Designing a nanobody against a DUF2442 domain-containing protein

The site on this DUF2442 domain-containing protein from Acidimicrobiales poses a problem of mixed chemistry. Aromatic and aliphatic side chains lie among acidic groups and exposed backbone, so a binder has to cover greasy surface without stranding the polar atoms beside it. All structures and outcomes here are computed, and the effects on binding, however reasonable they look, are predictions that have not been measured.

Target sequence: MDASRPPQAVEVQARQPFKLWIRFDDGVSGIVDLAEWSTRGVFTAWSDVSFFRTAHVRPYGAIAWGQDDALELDPTSMYMDLTGKSFEDLHPKPWPDLVS

Starting nanobody: EVQLVESGGGLVQPGGSLRLSCAASGVTFFLNIMGWFRQAPGKGREFVATHDLMINGPRTNYADSVKGRFTISRDNAGNSVYLQMNSLRAEDTAVYYCLFYTFGLRSPGEEYDYWGQGTQVTVSS

Modelled complex:
């Protein structure tokens, strides 16, 4: 497994209410609860149950909803929640210098 | 595109305090990480602190060298992050860079991080 990039989602299932079961390409899987976000901005679309059930994985591992992928999320934050890994844990390469 | 503006740097005596601010603009905010890295002359960039806006609620992370002295926080809108730096030491002297890391969709191998121009913090007697 290449530890220099975040694991990618490979499977997702919508679960009621406002939950996703997600499996990543490294074998990590679990349930994330999206309810707190369901009243915020574009995520209010999730209150339509038929829309929420369209959850699927796109190429490169993004989670998307709708037939035209009208709403998408990168699941890396979900991976961090499931595993407890930090931002630093997911970026093993030395950071490039910003000062010349 | 995301634009980051840092402020609050300056010159302070050992034991003093400074408060850094970073304001983000220019894009719809999904779940994200904002925080601070620092770089002293001749050294690599060092992690300082992050405020992670996560599905399960916010969490904070600190480098061991700053725990108990620095506190990261974010405004209610989530567009700005602050670093309260207390009990400053000469070793804290560096350019402090604001990080904005978005969980947005990108091609494989692309970075999701945005960096400010930096603000100088100098701790000297």
């Amino acid at each position: 497994m290449d530890a220099s990039r975040p694991p990618q989602a490979v499977e997702v299932q919508a679960r009621q209410p406002f939950k996703l079961w997600i499996r990543f390409d490294d074998g990590v899987s679990g349930i994330v609860d999206l309810a707190e976000w369901s009243t915020r901005g574009v995520f209010t679309a999730w209150s339509d149950v038929s829309f929420f059930r369209t959850a699927h994985v796109r190429p490169y591992g993004a989670i998307a909803w709708g037939q035209d992928d009208a709403l998408e999320l990168d699941p890396t934050s979900m991976y961090m929640d499931l595993t407890g890994k930090s931002f630093e844990d997911l970026h093993p390469k030395p950071w490039p210098d910003l000062v010349s | 595109e995301v634009q980051l503006v840092e402020s609050g740097g300056g010159l302070v005596q050992p034991g003093g305090s400074l408060r850094l601010s970073c304001a983000a603009s220019g894009v719809t905010f999904f779940l994200n990480i904002m925080g601070w890295f620092r770089q002293a002359p001749g050294k690599g960039r060092e992690f300082v602190a992050t405020h992670d806006l996560m599905i399960n609620g916010p969490r904070t992370n600190y480098a061991d060298s700053v725990k108990g002295r620095f506190t990261i926080s974010r405004d209610n809108a989530g567009n700005s992050v602050y670093l309260q730096m207390n009990s400053l030491r000469a070793e804290d002297t560096a350019v402090y860079y604001c990080l904005f890391y978005t969980f947005g969709l990108r091609s494989p191998g692309e970075e999701y991080d945005y960096w400010g121009q930096g603000t100088q913090v100098t701790v000297s007697s």

Residues are numbered sequentially along each chain, not by an antibody scheme. In the starting model, the nanobody's CDR1 lies against the target's Trp37, Phe43, Leu73 and Phe87, while CDR2 and CDR3 meet the stretch from Asp74 to Asp81. Framework residues cover the target's Trp95 and Leu98. Every change is made in the nanobody, and each design is compared with the baseline, the best sequence so far.

Design 1. Proline 108 in CDR3, which has no steady contact with the target, is changed to serine. Computed binding stays about level, and the baseline is kept. Serine finds no partner either. Elsewhere, the binder's Ile55 gains contact with the target's Trp37, while Ile55 and Phe103 each lose a backbone hydrogen bond.

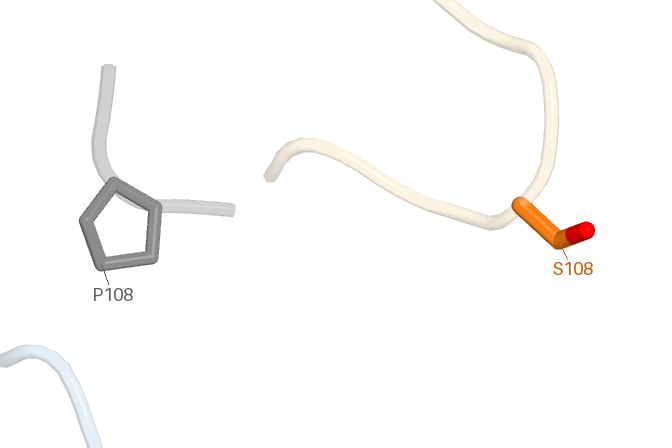
Proline 108 to serine, with the old side chain in gray and the new in orange; target residues, blue in the close-ups, are too distant to appear here. Dashes in these pictures mark polar contacts in a single prediction; the text counts only contacts that most of the models share.

Design 2. Phenylalanine 103 in CDR3 becomes tyrosine. The original residue rests against the target's Asp74, Thr76, Ser77 and Met80 and shares a backbone-to-backbone hydrogen bond with Asp74. The change is expected to hurt and is dropped. No reliable pose emerges, but one plausible reading is that this snug spot has neither room nor a partner for an added hydroxyl.

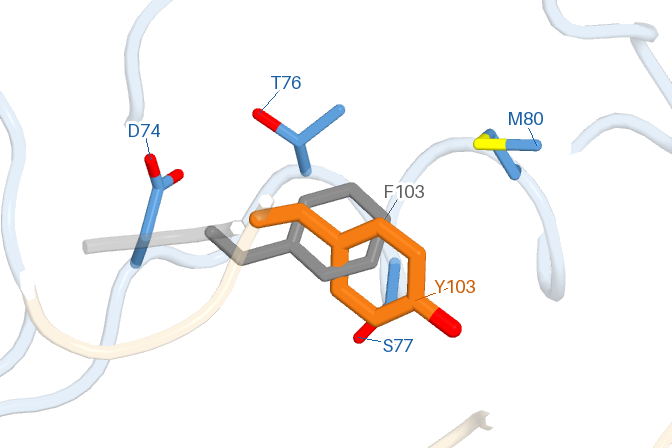
Phenylalanine 103 to tyrosine, beside target Asp74, Thr76, Ser77 and Met80.

Design 3. The same phenylalanine 103, seated between the target's Asp74 and Met80, is changed to arginine. This design ranks lower, so phenylalanine stays. Its pose is too uncertain to interpret. A positive charge might seem suited to Asp74, but the two substitutions together suggest that the position prefers a plain nonpolar ring.

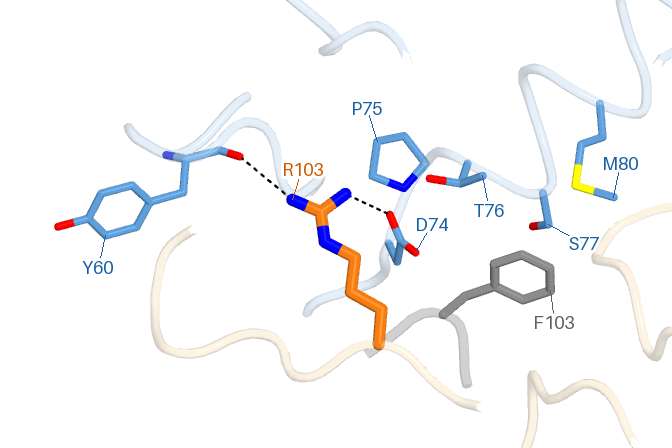
Phenylalanine 103 to arginine, with target Tyr60, Asp74, Thr76, Ser77 and Met80.

Design 4. Methionine 54 in CDR2, which lies against Ser77, Met80 and Asp81 on a target helix, becomes proline. The ranking hardly moves, and the baseline stands. The model cannot place this design with confidence, though the outcome hints that methionine's long side chain contributes little.

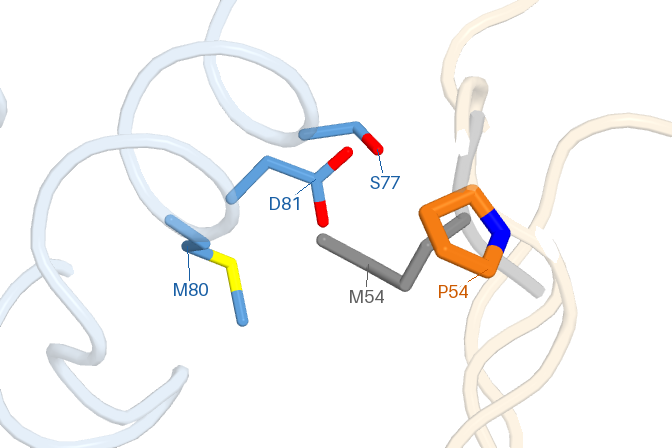
Methionine 54 to proline, near target Ser77, Met80 and Asp81.

Design 5. Proline 108, with no lasting target contact, is changed to isoleucine. The result is computed to be neutral and is not adopted. Isoleucine also stays clear of the target. The binder's Ile55 picks up the target's Trp37, while its Gln39 and Trp115 lose contacts with Asp97 and Leu98. Position 108 seems indifferent to polar or greasy replacements.

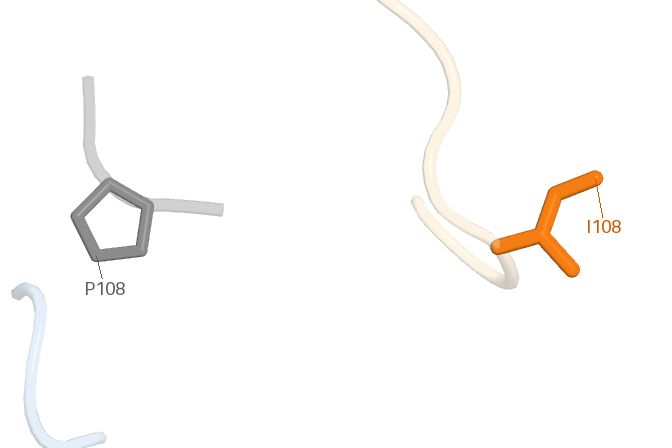
Proline 108 to isoleucine, with no target residue near enough to draw.

Design 6. Glycine 57 in CDR2 becomes tryptophan, and leucine 105 in CDR3 becomes isoleucine. The glycine has no regular contact, and the leucine only grazes the target's Glu72. Computed binding goes down, and both changes are discarded. There is no dependable pose. A bulky ring or a branch near the backbone could disturb either loop, but the two effects cannot be separated.

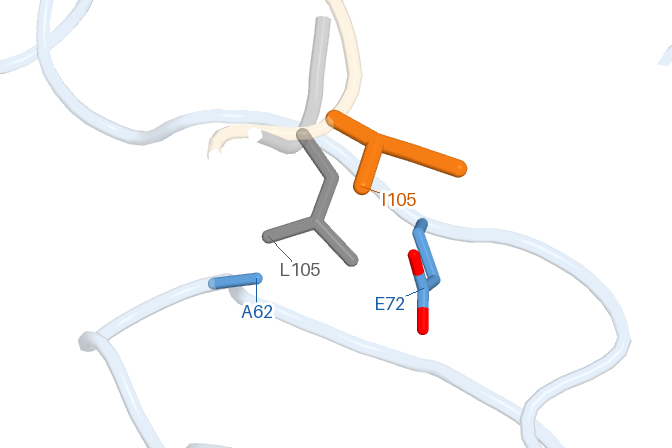
Leucine 105 to isoleucine, near target Ala62 and Glu72.

Design 7. Methionine 54 to proline is now paired with leucine 105 to lysine. The methionine touches the target's Ser77, Met80 and Asp81, and the leucine brushes Glu72. The pair ranks alongside the baseline and is not kept. The pose shifts, leaving Pro54 in only faint contact and Lys105 against the target's Tyr60. The binder gains packing on Leu73, Thr76 and Phe87 but loses hydrogen bonds to Asp74 and Asp97, so gains and losses may cancel.

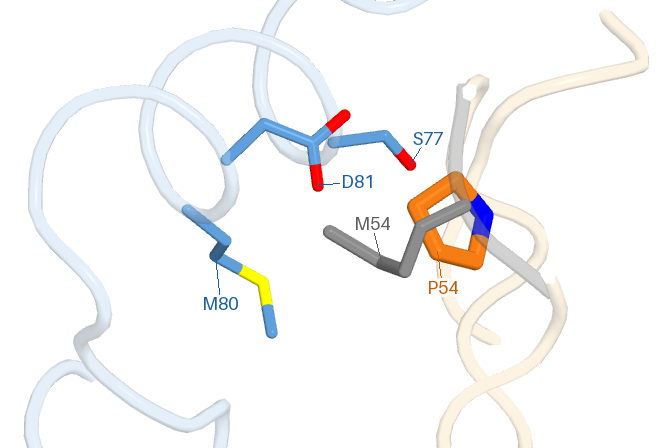
Methionine 54 to proline, with target Ser77, Met80 and Asp81.

Design 8. Tyrosine 101 in CDR3, whose ring lies on the target's Phe87, is changed to glutamate. This is computed to be unfavorable, and tyrosine is retained. No trustworthy pose is available. The likely cost is the loss of aromatic packing and the placement of a carboxylate, which prefers water, beside a nonpolar ring.

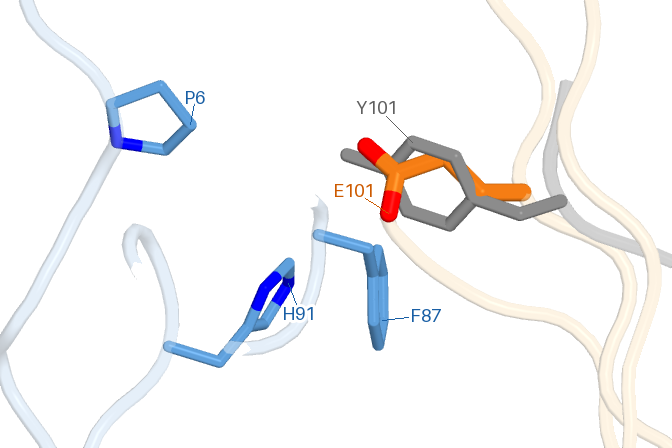
Tyrosine 101 to glutamate, with target Pro6, Phe87 and His91.

Design 9. Two CDR2 changes come together, leucine 53 to tyrosine and arginine 59 to glutamate. The leucine has no steady contact, while the arginine hydrogen-bonds to the backbone of the target's Lys85. The design ranks lower and is set aside. Its pose is unresolved. Glutamate cannot donate a hydrogen bond to a backbone carbonyl as arginine can, but the larger ring at 53 could also be responsible.

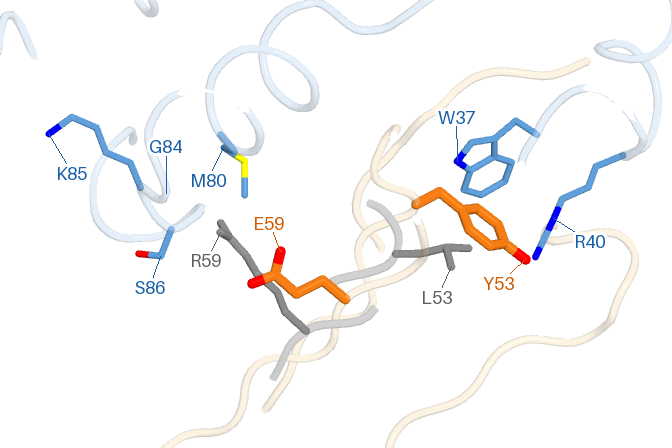
Leucine 53 to tyrosine and arginine 59 to glutamate, among target Trp37, Arg40, Met80, Gly84, Lys85 and Ser86.

Design 10. Leucine 105, in marginal contact with the target's Glu72, becomes tyrosine. Computed binding is essentially unchanged, so the baseline remains. The new ring reaches the target's Ala62 and Glu72, and the binder's Phe29 meets Phe43 and Leu73. CDR2 gains a backbone hydrogen bond to Trp37 and loses one to Asp81. Extra contact does not necessarily improve the prediction.

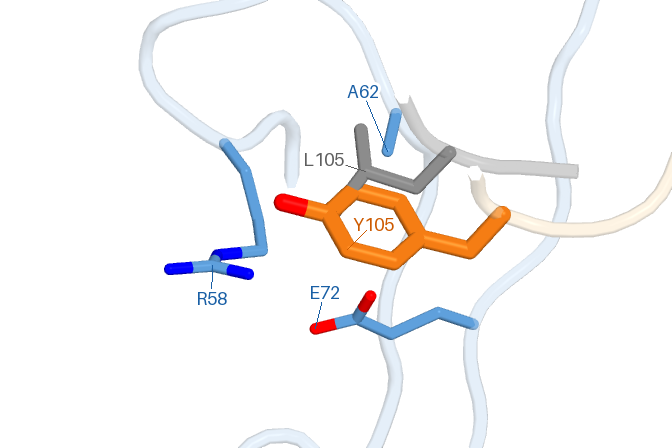
Leucine 105 to tyrosine, with target Arg58, Ala62 and Glu72.

Design 11. Methionine 54, in contact with the target's Ser77, Met80 and Asp81, is changed to threonine. Computed binding goes up, and this becomes the baseline. Thr54 keeps the packing on Ser77 and Met80 and adds a hydrogen bond to Asp81. Nearby, the binder's Asp52 now touches Met80 and bonds to the backbone of Phe87, while Ile55 meets Trp37. Threonine probably suits this mixed spot because it offers both a methyl group for packing and a hydroxyl for the carboxylate, a donor that methionine and proline lack.

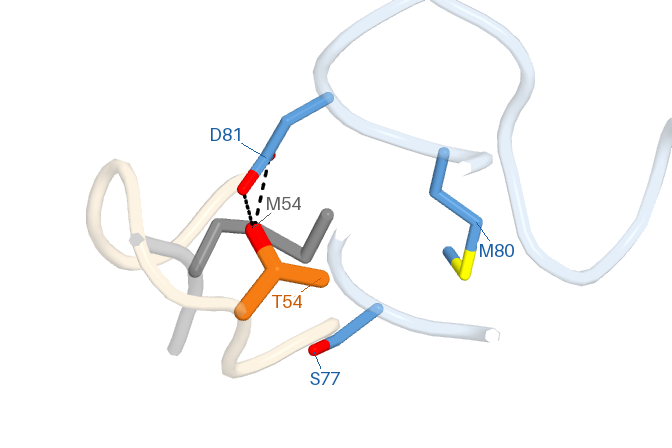
Methionine 54 to threonine, beside target Ser77, Met80 and Asp81.

Design 12. Glycine 57, which makes no consistent contact, becomes arginine. The change is expected neither to help nor to hurt and is not carried forward. Arg57 lies against the target's Asp81 and forms hydrogen bonds with it that involve backbone atoms, and the binder's Asn56 bonds to the backbone of Asp33. The cost of immobilizing a long, flexible side chain may offset these additions.

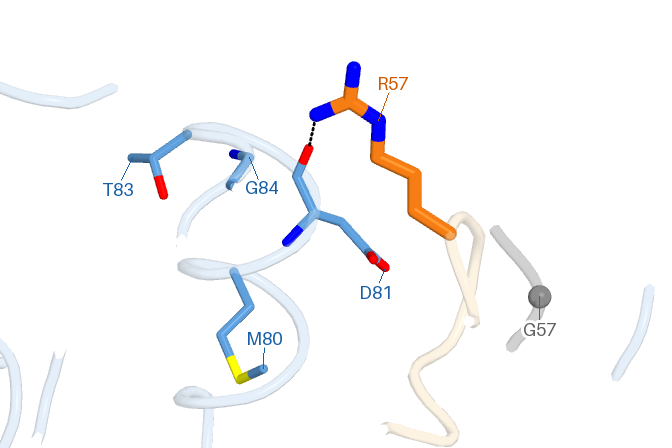
Glycine 57 to arginine, near target Met80, Asp81, Thr83 and Gly84.

Design 13. Threonine 50 in CDR2, just within reach of the target's Phe87, is changed to serine. The two versions rank about equally, and threonine stays. Serine has no steady contact, which suggests that the missing methyl group was doing little.

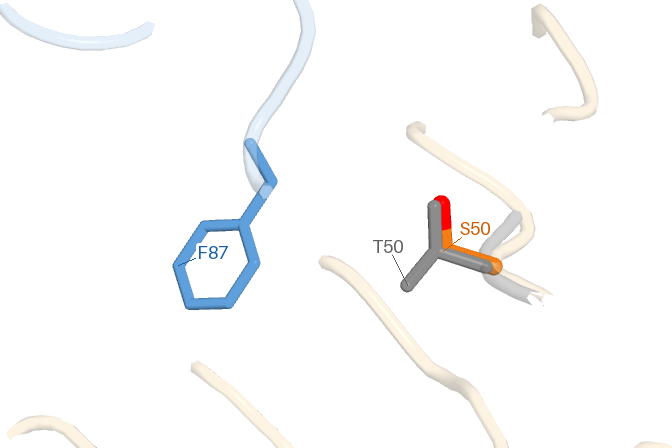
Threonine 50 to serine, near target Phe87.

Design 14. Aspartate 52 in CDR2 becomes methionine. In the baseline it sits against the target's Met80 and hydrogen-bonds to the backbone of Phe87. Computed binding goes down sharply, and the change is rejected. No credible pose results. Although Met80 and Phe87 might seem to invite a greasy neighbor, methionine probably leaves a backbone NH without a good acceptor and may be too long for the space.

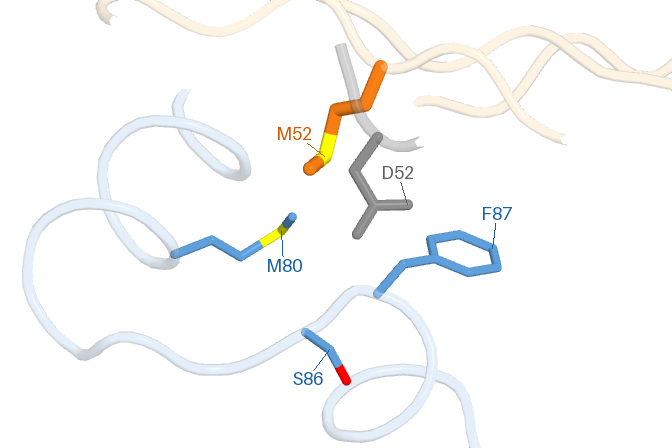
Aspartate 52 to methionine, with target Met80, Ser86 and Phe87.

Design 15. In CDR3, glycine 104 becomes tyrosine and leucine 105 becomes arginine. The glycine has no stable contact, and the leucine now rests on the target's Glu72. The pair is computed to be favorable, and both changes enter the baseline. Tyr104 spreads across the target's Val42, Phe43, Leu71 and Leu73, while Arg105 holds no steady contact. Covering that hydrophobic patch is a plausible explanation, but neither change is tested alone, and arginine could contribute through longer-range attraction to the acidic surface.

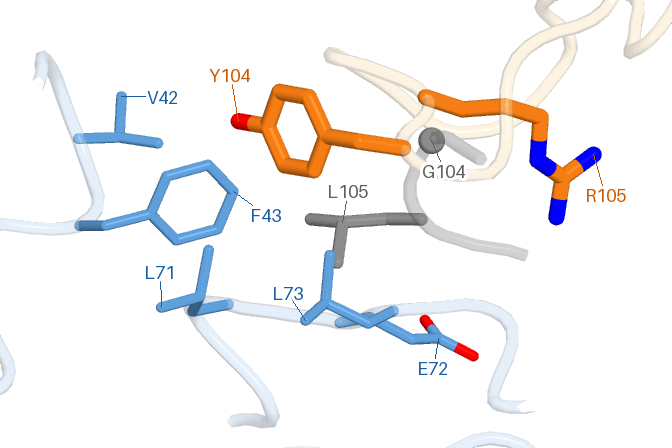
Glycine 104 to tyrosine and leucine 105 to arginine, with target Val42, Phe43, Leu71, Glu72 and Leu73.

Design 16. Isoleucine 33 in CDR1, which touches the target's Phe87, is changed to valine. The design ranks higher and takes over as the baseline. Val33 still contacts Phe87, and the binder's Phe30 gains contact with the target's Arg40. Removing one carbon may let the loop settle more closely, though the contacts do not clearly explain the gain.

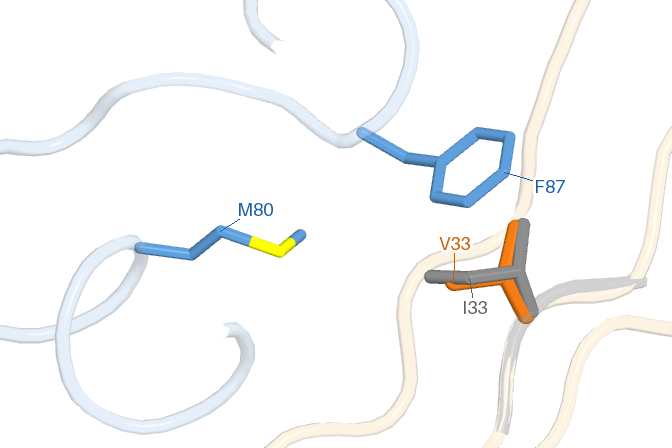
Isoleucine 33 to valine, beside target Met80 and Phe87.

Design 17. Threonine 54, which packs against the target's Ser77 and Met80 and hydrogen-bonds to Asp81, becomes proline. This is expected to hurt considerably, so threonine is kept. Pro54 preserves the packing but cannot donate the hydrogen bond. The binder's Asn56 gains a bond to Asp81, and contacts with the target's Gly41, Leu73 and Asp97 are lost, along with a partial rearrangement of CDR1 packing. Proline was neutral against methionine, which also lacks a hydroxyl, so the drop supports a role for threonine's hydrogen bond, although the surrounding sequence now differs too.

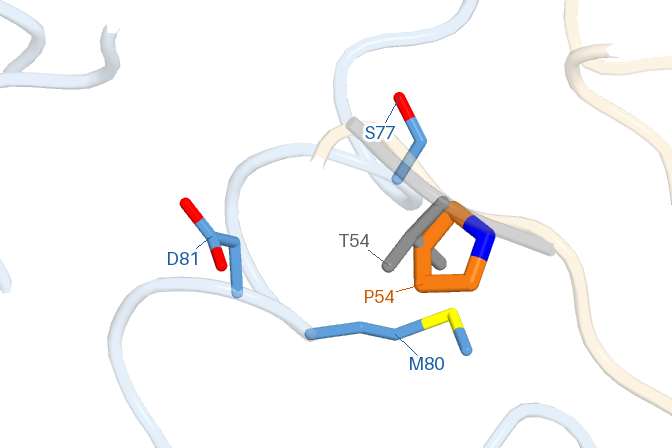
Threonine 54 to proline, with target Ser77, Met80 and Asp81.

The best overall is design 16, which carries isoleucine 33 to valine, methionine 54 to threonine, glycine 104 to tyrosine and leucine 105 to arginine. It ranks far higher than the start, and its interface is predicted with moderate confidence.

Final nanobody: EVQLVESGGGLVQPGGSLRLSCAASGVTFFLNVMGWFRQAPGKGREFVATHDLTINGPRTNYADSVKGRFTISRDNAGNSVYLQMNSLRAEDTAVYYCLFYTFYRRSPGEEYDYWGQGTQVTVSS

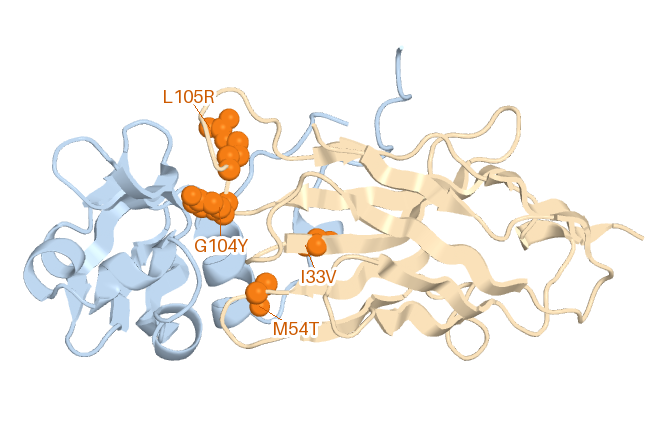
The final complex, with the target in pale blue, the binder in pale orange and the side chains that differ from the start as orange spheres.

For this target, the predictions favor rings on the hydrophobic patches and short polar side chains where hydrogen-bonding groups interrupt them. In CDR3, that means phenylalanine at 103 against the target's Asp74 to Met80 stretch and tyrosine at 101 on Phe87. Tyrosine at 104 covers Val42, Phe43, Leu71 and Leu73, though it is supported only together with Arg105. In CDR1, the smaller valine at 33 is preferred beside the target's Phe87.

In CDR2, the predictions favor an acceptor such as aspartate at 52 for the target's Phe87 backbone and a small donor such as threonine at 54 for Asp81. Arg59 bonds to the target's backbone around Lys85, but is never varied alone. The binder's Phe30 and Leu31 on Trp37, and its Phe37, Arg45 and Trp115 on Trp95, also carry the modelled interface, with alternatives untested.

The changes computed to be worth avoiding are tyrosine or arginine at 103, glutamate at 101, methionine at 52 and proline in place of Thr54. The substitutions tried singly at 50, 57, 105 and 108 offer no predicted gain, even when they add contacts.